# Fitting a nanobody to SH3 domain-binding glutamic acid-rich-like protein

The site on this target, SH3 domain-binding glutamic acid-rich-like protein, mixes oily side chains with charged and polar groups across helix, strand and loop. A binder must cover the oily surface without stripping polar groups of their water and leaving them unpaired. All structures and outcomes here are computational predictions, and none comes from an assay.

Target sequence: MVIKVYFSSVTGIPEVNSRQKLLYSILETKQIKYAIVDVSQDSNKDEKEYMIKYATQSGGTKSQPNPEVPFTPQIFNDGVYCGDYNSFEVANELGTLKEFLKING

Starting nanobody: EVQLVESGGGLVQPGGSLRLSCAASGRTFSNYNFGWFRQAPGQEREFVALIRSFFDFTDYSDSAKGRFTISRDNAKNTVYLQMNSLKPEDTGVYFCAAQLYTYGDFDYWGQGTQVTVSS

Predicted structure:
């Protein structure tokens, strides 16, 4: 069982970058074991295609509410889609983060 | 699935500086967290510095804080340890290590490079 976060190290959208920083901060505070995939790297091309295929939440921003490709971050557990940053944040606020991340216990 | 080769070790006088390099080969360098560890003769291996892939967060042992700086260059697939104000106590073999999972184990290790600080 491994939480995997798709992110981009090269984004020109400030809101996306802020979301990625906040996600990281929350994972660190809760000491959640996770791996990351940087979708801006050519070596992660197959992983990026997987994210695009299965991330059903767009991660849209105020300036780009309906992006053609889902914006990062996107969260998976063992290949099963959990959601985008907005869904993660809601789960964190409600105290249901383990259910959102599909973590046993 | 990442291979690590350290370089840049050597003999240096107290107060001197060295920069260690860790060349990584294999896929997905940018996905890994990297650490530097060291081992003196007769001692257990100890943590020196960590750099994470996510926003290049860094952490240091108490003995390294303020003197050592870890950095990474994703374009060159290389991790660095800049060591300043070196002391005889810093003598040891320095290992680069890689970890795919934050809060997981370091599964990939280099063979080490010797640093000797003596007059």
């Amino acid at each position: 069982m491994v939480i995997k976060v798709y992110f981009s190290s090269v984004t020109g959208i400030p809101e996306v970058n802020s979301r990625q920083k906040l996600l990281y901060s929350i994972l660190e505070t809760k000491q959640i074991k996770y791996a990351i995939v940087d979708v801006s790297q050519d070596s992660n091309k197959d992983e990026k295609e997987y994210m695009i295929k299965y991330a059903t939440q767009s991660g849209g921003t105020k300036s780009q509410p309906n992006p053609e490709v889902p914006f990062t971050p996107q969260i998976f557990n063992d290949g099963v889609y959990c959601g985008d940053y907005n869904s993660f944040e809601v789960a964190n606020e409600l105290g249901t983060l383990k259910e959102f991340l599909k973590i046993n216990g | 699935e990442v291979q690590l080769v350290e370089s840049g070790g050597g003999l240096v006088q107290p107060g001197g500086s060295l920069r260690l390099s860790c060349a990584a080969s294999g896929r997905t360098f940018s996905n890994y967290n990297f650490g530097w560890f060291r081992q003196a003769p007769g001692q257990e291996r100890e943590f020196v510095a960590l750099i994470r892939s996510f926003f290049d967060f860094t952490d240091y042992s108490d003995s390294a804080k303020g003197r050592f700086t870890i950095s990474r260059d994703n374009a060159k697939n290389t991790v660095y340890l800049q060591m300043n104000s070196l002391k005889p106590e810093d003598t040891g073999v320095y290992f680069c290590a890689a970890q795919l999972y934050t809060y997981g184990d370091f599964d990939y290790w280099g063979q080490g490079t010797q640093v000797t600080v003596s007059s």

Numbering runs sequentially along each chain, without an antibody scheme. Each variant carries a substitution in the binder and is compared with the parent sequence, the best design up to that point.

## The binding loops and the target's helical face

Does changing phenylalanine 57 to isoleucine make the binder less effective? No, it is predicted to be about equally effective. The starting design has no reliable placement on the target. Ile57, in CDR2, rests against target Tyr24, but this brings no clear gain, and Phe57 stays.

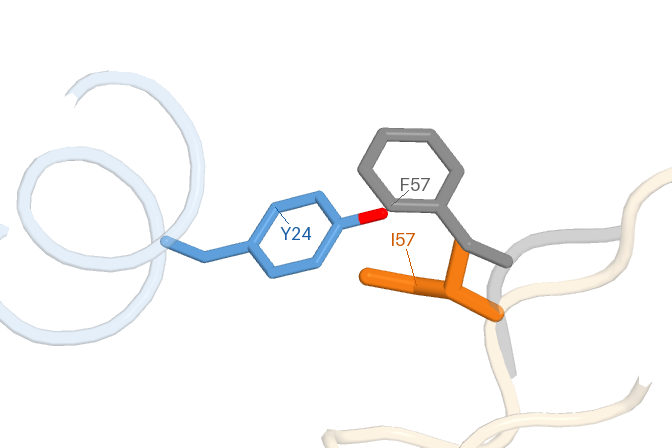
Phenylalanine 57 to isoleucine beside Tyr24, with the old side chain gray, the new one orange and target residues blue. In every panel, a dashed line is a polar contact in that particular model; the description keeps to bonds found in a majority of the models.

True or false: tyrosine 103 to asparagine strengthens binding. True, predicted binding improves greatly. The previously uncertain complex now has a defined arrangement, with Asn103 in CDR3 touching target Gln31 and hydrogen bonding to Glu28 and the Ile32 backbone. A compact amide probably suits this polar spot better than a bulky ring. This variant becomes the parent sequence.

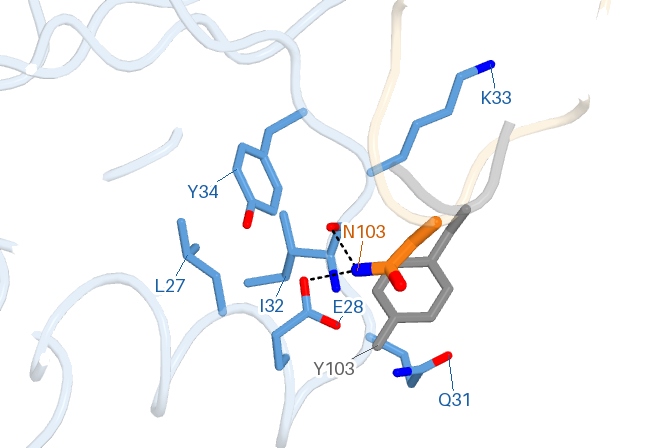
Tyrosine 103 to asparagine near target Glu28, Gln31 and Ile32.

Would threonine 102 to serine bind better or worse than the parent sequence? Better, by prediction, and it is kept. Both residues lie against target Tyr34 and form a backbone-to-backbone hydrogen bond with it, while binder Asn103 loses its bond to target Glu28. These contacts do not explain the gain, though shedding a methyl group may ease the fit.

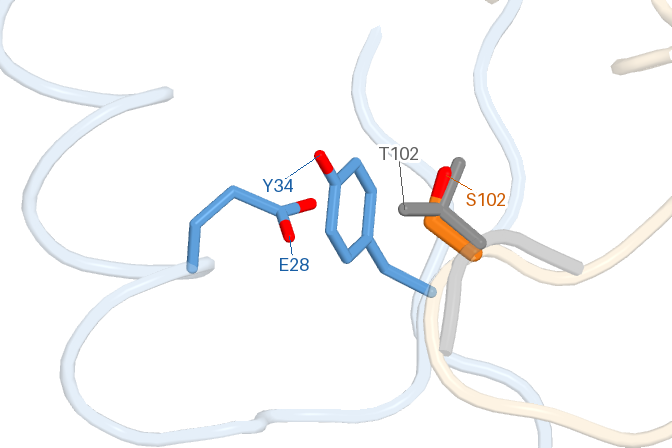
Threonine 102 to serine near target Glu28 and Tyr34.

## Around the target's aromatic residues

Would changing phenylalanine 54 to valine loosen the binder's grip? Yes, the modelled grip loosens. In CDR2, Phe54 spans target Phe7 and Ile36 on the strands and Gln20, Lys21 and Tyr24 on the helix. Valine reaches only Tyr24 and Ile36 and seems too small. Binder Phe55 picks up target Gln20 and binder Asn103 regains Glu28, without making up the loss.

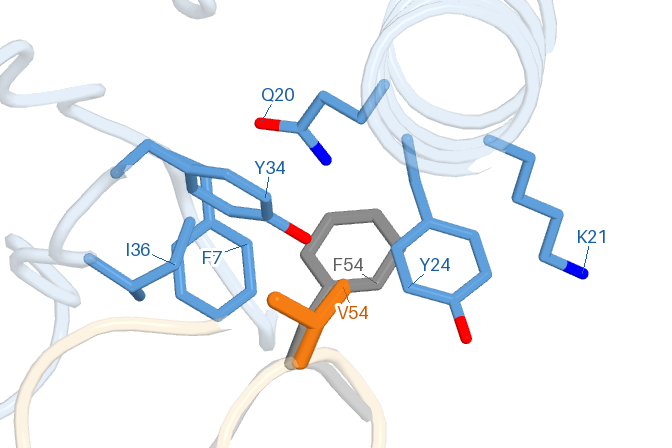
Phenylalanine 54 to valine among target Phe7, Tyr24 and Ile36.

Good or bad for binding: phenylalanine 54 to leucine? Bad, the prediction says. Leucine holds target Phe7 and Tyr24 but gives up Gln20, Lys21 and Ile36, while binder Phe55 trades target Ser9 for Gln20. Hydrophobicity alone apparently cannot replace a broad, flat ring.

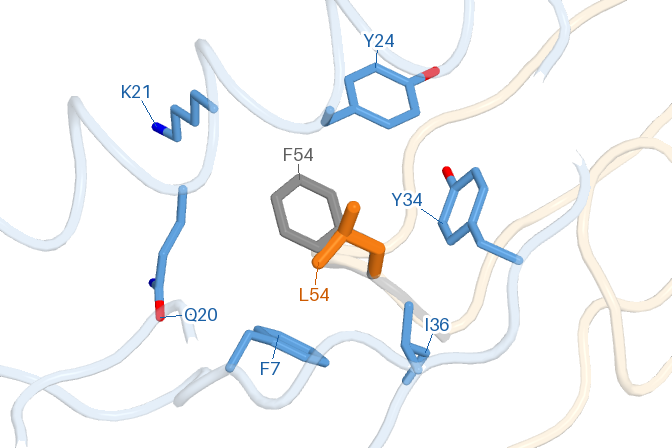
Phenylalanine 54 to leucine among target Phe7, Tyr24 and Ile36.

True or false: tyrosine 101 to asparagine would outperform the parent sequence. False, it is expected to bind far worse. Tyr101, in CDR3, covers target Val2, Lys33, Tyr34 and Ala35. With asparagine the binder cannot be placed reliably, so no new contacts are available to explain the drop.

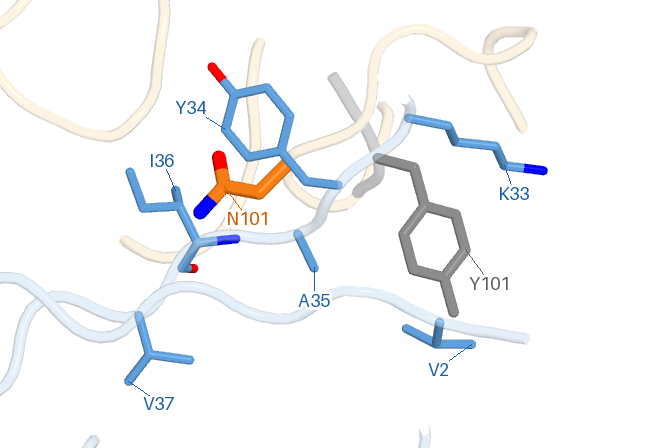
Tyrosine 101 to asparagine, overlaid on the parent's pose, near target Val2, Lys33, Tyr34 and Ala35.

Does phenylalanine 55 to leucine make the binder less effective? No, computed binding is about the same. Leucine keeps target Phe7 and exchanges Ser9 and Lys21 for Gln20, while binder Phe54 leaves target Lys21 and meets Tyr34. This position seems less dependent on a ring than its neighbor. Phe55 stays.

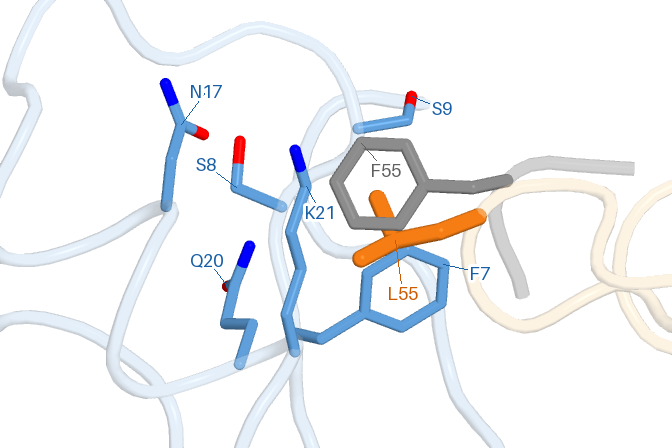
Phenylalanine 55 to leucine near target Phe7, Ser9, Gln20 and Lys21.

True or false: phenylalanine 54 to glutamine strengthens binding. False, predicted binding is much weaker. Glutamine still reaches target Phe7, Tyr24 and Ile36 but loses Gln20 and Lys21, and the binder's Phe55 and Asn103 gain the same contacts as with valine. Burying an amide among oily side chains probably costs more than those contacts repay.

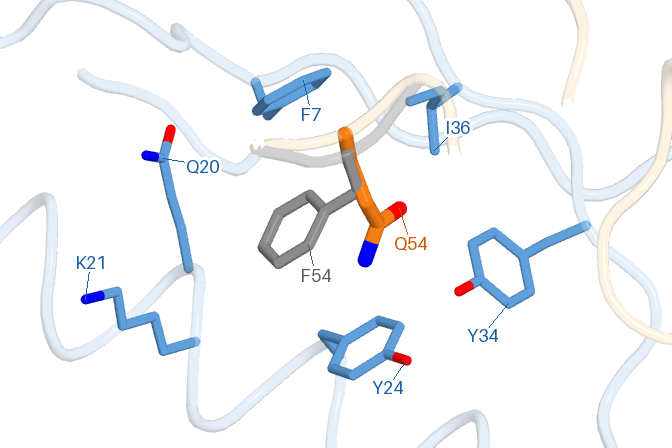
Phenylalanine 54 to glutamine among target Phe7, Tyr24 and Ile36.

## The target loop from Gln31 to Tyr34

Would tyrosine 101 to threonine bind better or worse? Neither, as the two are predicted to be about level. Threonine keeps target Lys33 and Tyr34 but loses Val2 and Ala35, and binder Asn103 shifts from target Gln31 to Lys33. A ring therefore looks dispensable here, although the parent sequence is unchanged.

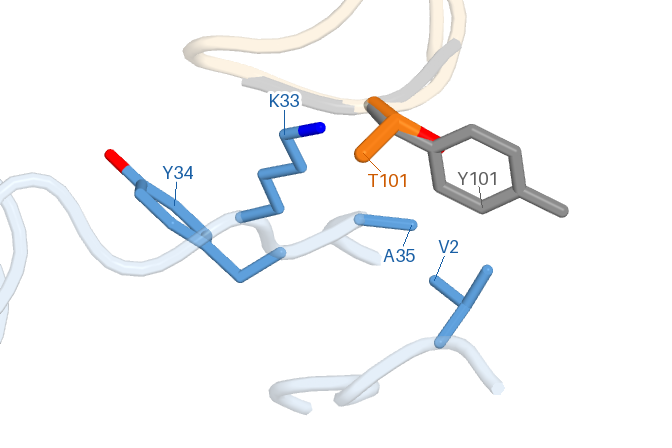
Tyrosine 101 to threonine near target Val2, Lys33, Tyr34 and Ala35.

Would asparagine 103 to glycine cost the binder its grip? Yes, the modelled grip is far looser. Asn103 touches target Gln31 and hydrogen bonds to the Ile32 backbone, whereas the glycine variant has no dependable pose. Losing the amide likely removes an anchor, and glycine may also make the loop floppier.

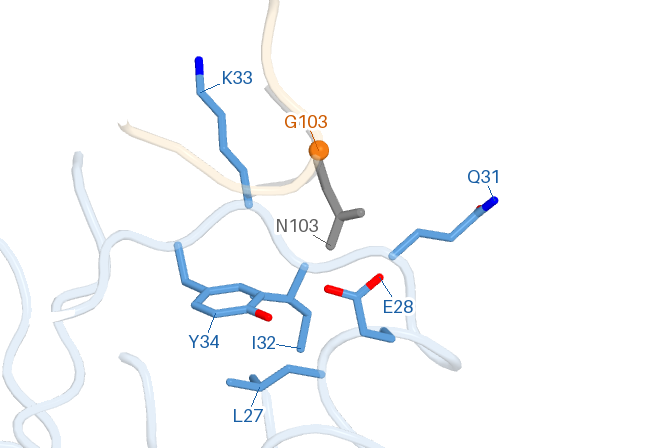
Asparagine 103 to glycine near target Gln31 and Ile32.

Good or bad for binding: asparagine 103 to leucine? Very bad, by prediction. Leucine touches target Glu28 and Gln31, but the hydrogen bond to the Ile32 backbone is gone. Because leucine is close to asparagine in size, the result suggests that this spot needs polar chemistry as well as filling.

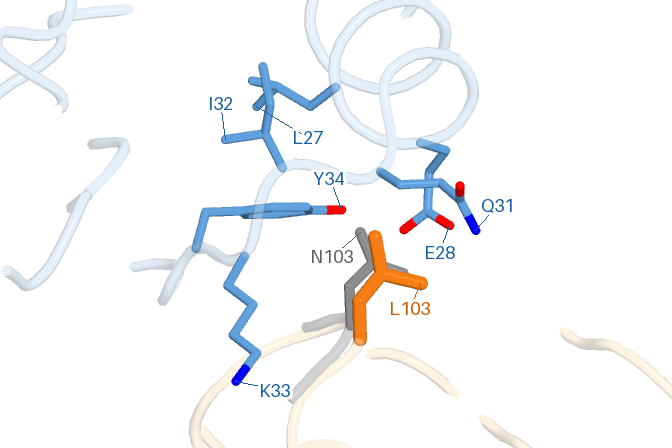
Asparagine 103 to leucine near target Glu28, Gln31 and Ile32.

True or false: serine 102 to lysine would outperform the parent sequence. False, it is expected to underperform. Lysine preserves the backbone bond and contact with target Tyr34 and adds Ile36, but binder Tyr101 loses touch with Tyr34. Together with the threonine comparison, this suggests that a small side chain fits best.

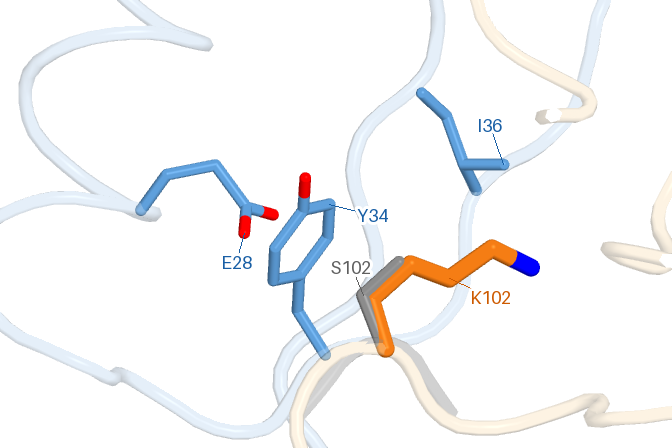
Serine 102 to lysine near target Glu28, Tyr34 and Ile36.

## Between the target's helix and strands

Does phenylalanine 54 to arginine make the binder less effective? Yes, it is predicted to be far less effective. The ring's contacts with target Phe7, Tyr24, Ile36 and their neighbors give way to an uncertain complex. A charged group is probably hard to bury in this largely hydrophobic patch.

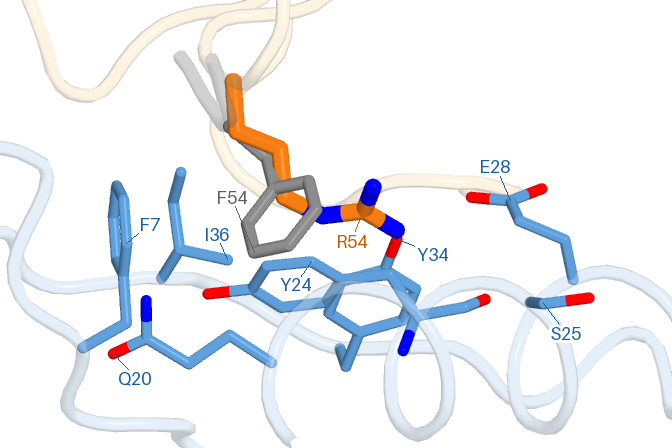
Phenylalanine 54 to arginine near target Phe7, Tyr24, Glu28 and Ile36.

True or false: phenylalanine 54 to histidine strengthens binding. False, computed binding falls sharply. Histidine keeps target Phe7, Tyr24 and Ile36 and adds a hydrogen bond to Tyr34, but loses Gln20 and Lys21. Binder Asn103 regains target Glu28, while binder Phe55 leaves Ser9. Even with new hydrogen bonds, a smaller, polar ring appears a poor replacement.

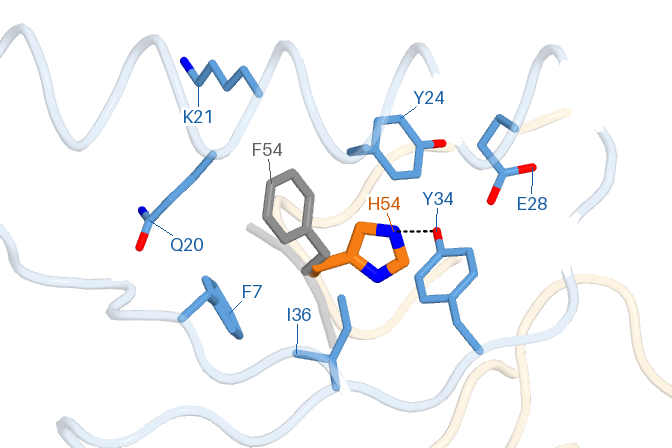
Phenylalanine 54 to histidine among target Phe7, Tyr24, Tyr34 and Ile36.

## Around target Ala35 and Ile36

Would tyrosine 101 to glutamine bind better or worse? Better, according to the prediction, and it is carried forward. Glutamine retains target Val2 and Tyr34 and releases Lys33 and Ala35, while binder Asn103 recovers its bond to target Glu28. Its extra length may help it succeed where asparagine does not, but the contacts leave the ordering at this position largely unexplained.

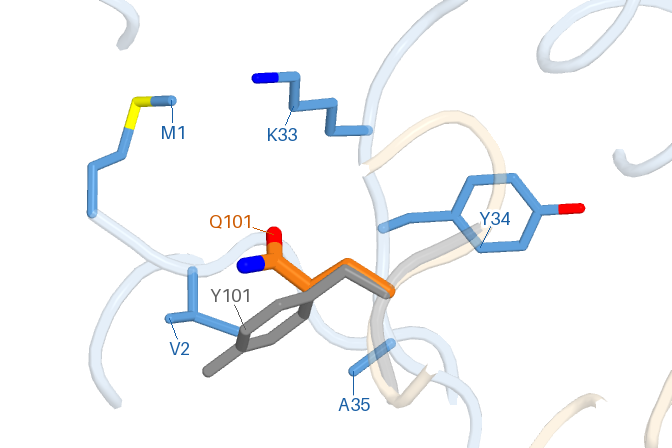
Tyrosine 101 to glutamine near target Val2, Lys33, Tyr34 and Ala35.

Would leucine 100 to tyrosine loosen the binder's grip? No, the modelled grip tightens, and this variant becomes the parent sequence. Leu100, in CDR3, only grazes target Tyr34 and Ala35, whereas tyrosine settles against Ala35. The broader side chain plausibly covers this surface better. The gain comes despite the loss of a salt bridge between binder Arg52 and target Glu28.

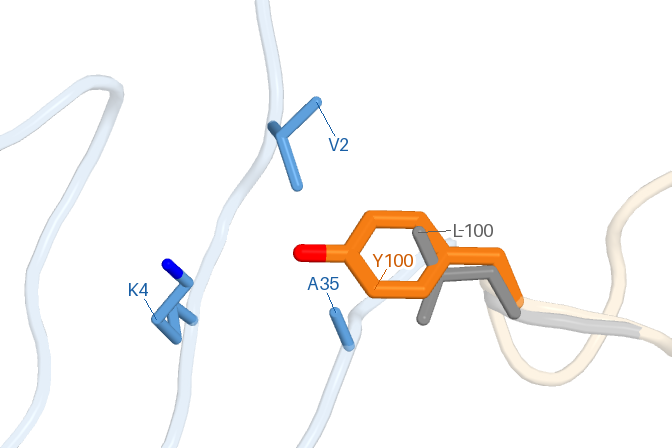
Leucine 100 to tyrosine near target Val2, Lys4 and Ala35.

Good or bad for binding: serine 53 to threonine? Very bad, in the computed comparison. Ser53, in CDR2, only brushes target Phe7 and Ile36, yet threonine leaves the binder without a trustworthy pose. Such light contacts do not explain the loss, though the added methyl group might disturb the loop that presents binder Phe54.

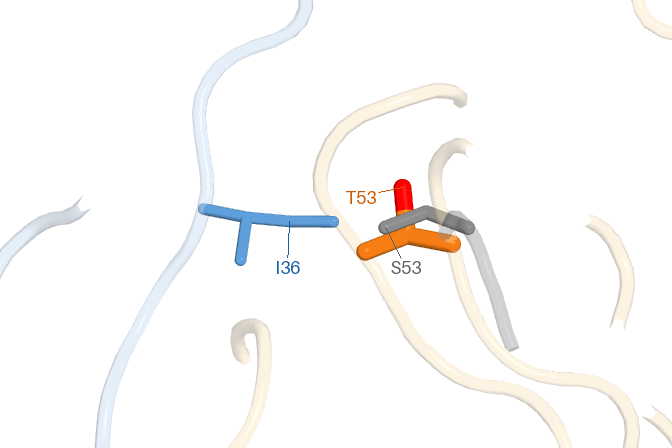
Serine 53 to threonine, overlaid on the parent's pose, near target Ile36.

True or false: tyrosine 100 to asparagine would outperform the parent sequence. False, it is predicted to fall far short. Tyr100 lies against target Ala35, and with asparagine no reliable arrangement emerges. A short, polar side chain probably cannot supply the cover that tyrosine, and to a lesser degree leucine, provides.

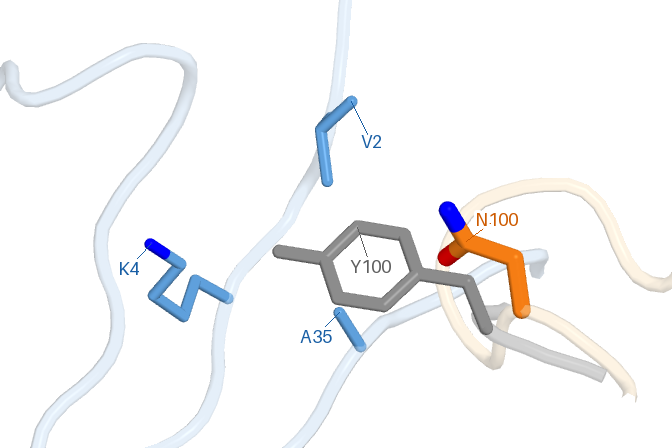
Tyrosine 100 to asparagine, overlaid on the parent's pose, near target Val2, Lys4 and Ala35.

## What this target wants from a binder

The best design overall carries Tyr100, Gln101, Ser102 and Asn103, all in CDR3. It has a confidently modelled interface and is predicted to bind far better than the starting nanobody.

Final nanobody: EVQLVESGGGLVQPGGSLRLSCAASGRTFSNYNFGWFRQAPGQEREFVALIRSFFDFTDYSDSAKGRFTISRDNAKNTVYLQMNSLKPEDTGVYFCAAQYQSNGDFDYWGQGTQVTVSS

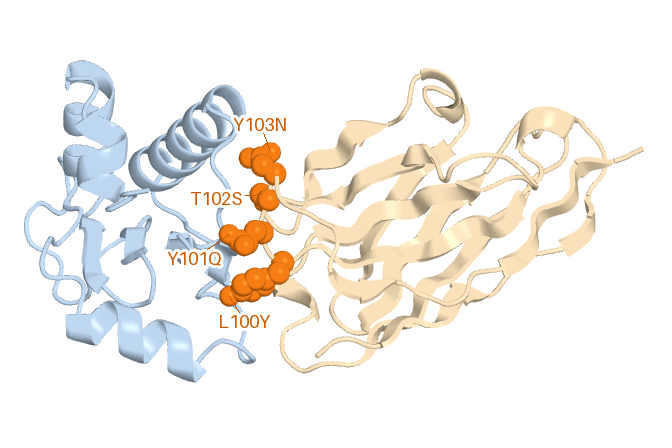
The final complex, with the target pale blue, the binder pale orange and side chains that differ from the start as orange spheres.

In CDR2, the predictions favor phenylalanine at binder position 54, filling the patch around target Phe7, Tyr24 and Ile36, with a small serine at 53. Positions 55 and 57 tolerate the aliphatic replacements tried. Binder Arg52 hydrogen bonds to target Tyr24, and in CDR1 Ser30 and Asn31 meet target Gln41 and Asn44, though none of these binder residues is varied.

In CDR3, they favor a broad side chain at 100 against target Ala35, glutamine at 101 against Val2 and Tyr34, and a small residue at 102, whose backbone pairs with Tyr34. Position 103 does best with asparagine, hydrogen bonded to target Gln31 and the Ile32 backbone.

The predictions argue against smaller, polar or charged residues at 54, extra bulk at 53 or 102, asparagine at 100 or 101, and giving up the amide at 103.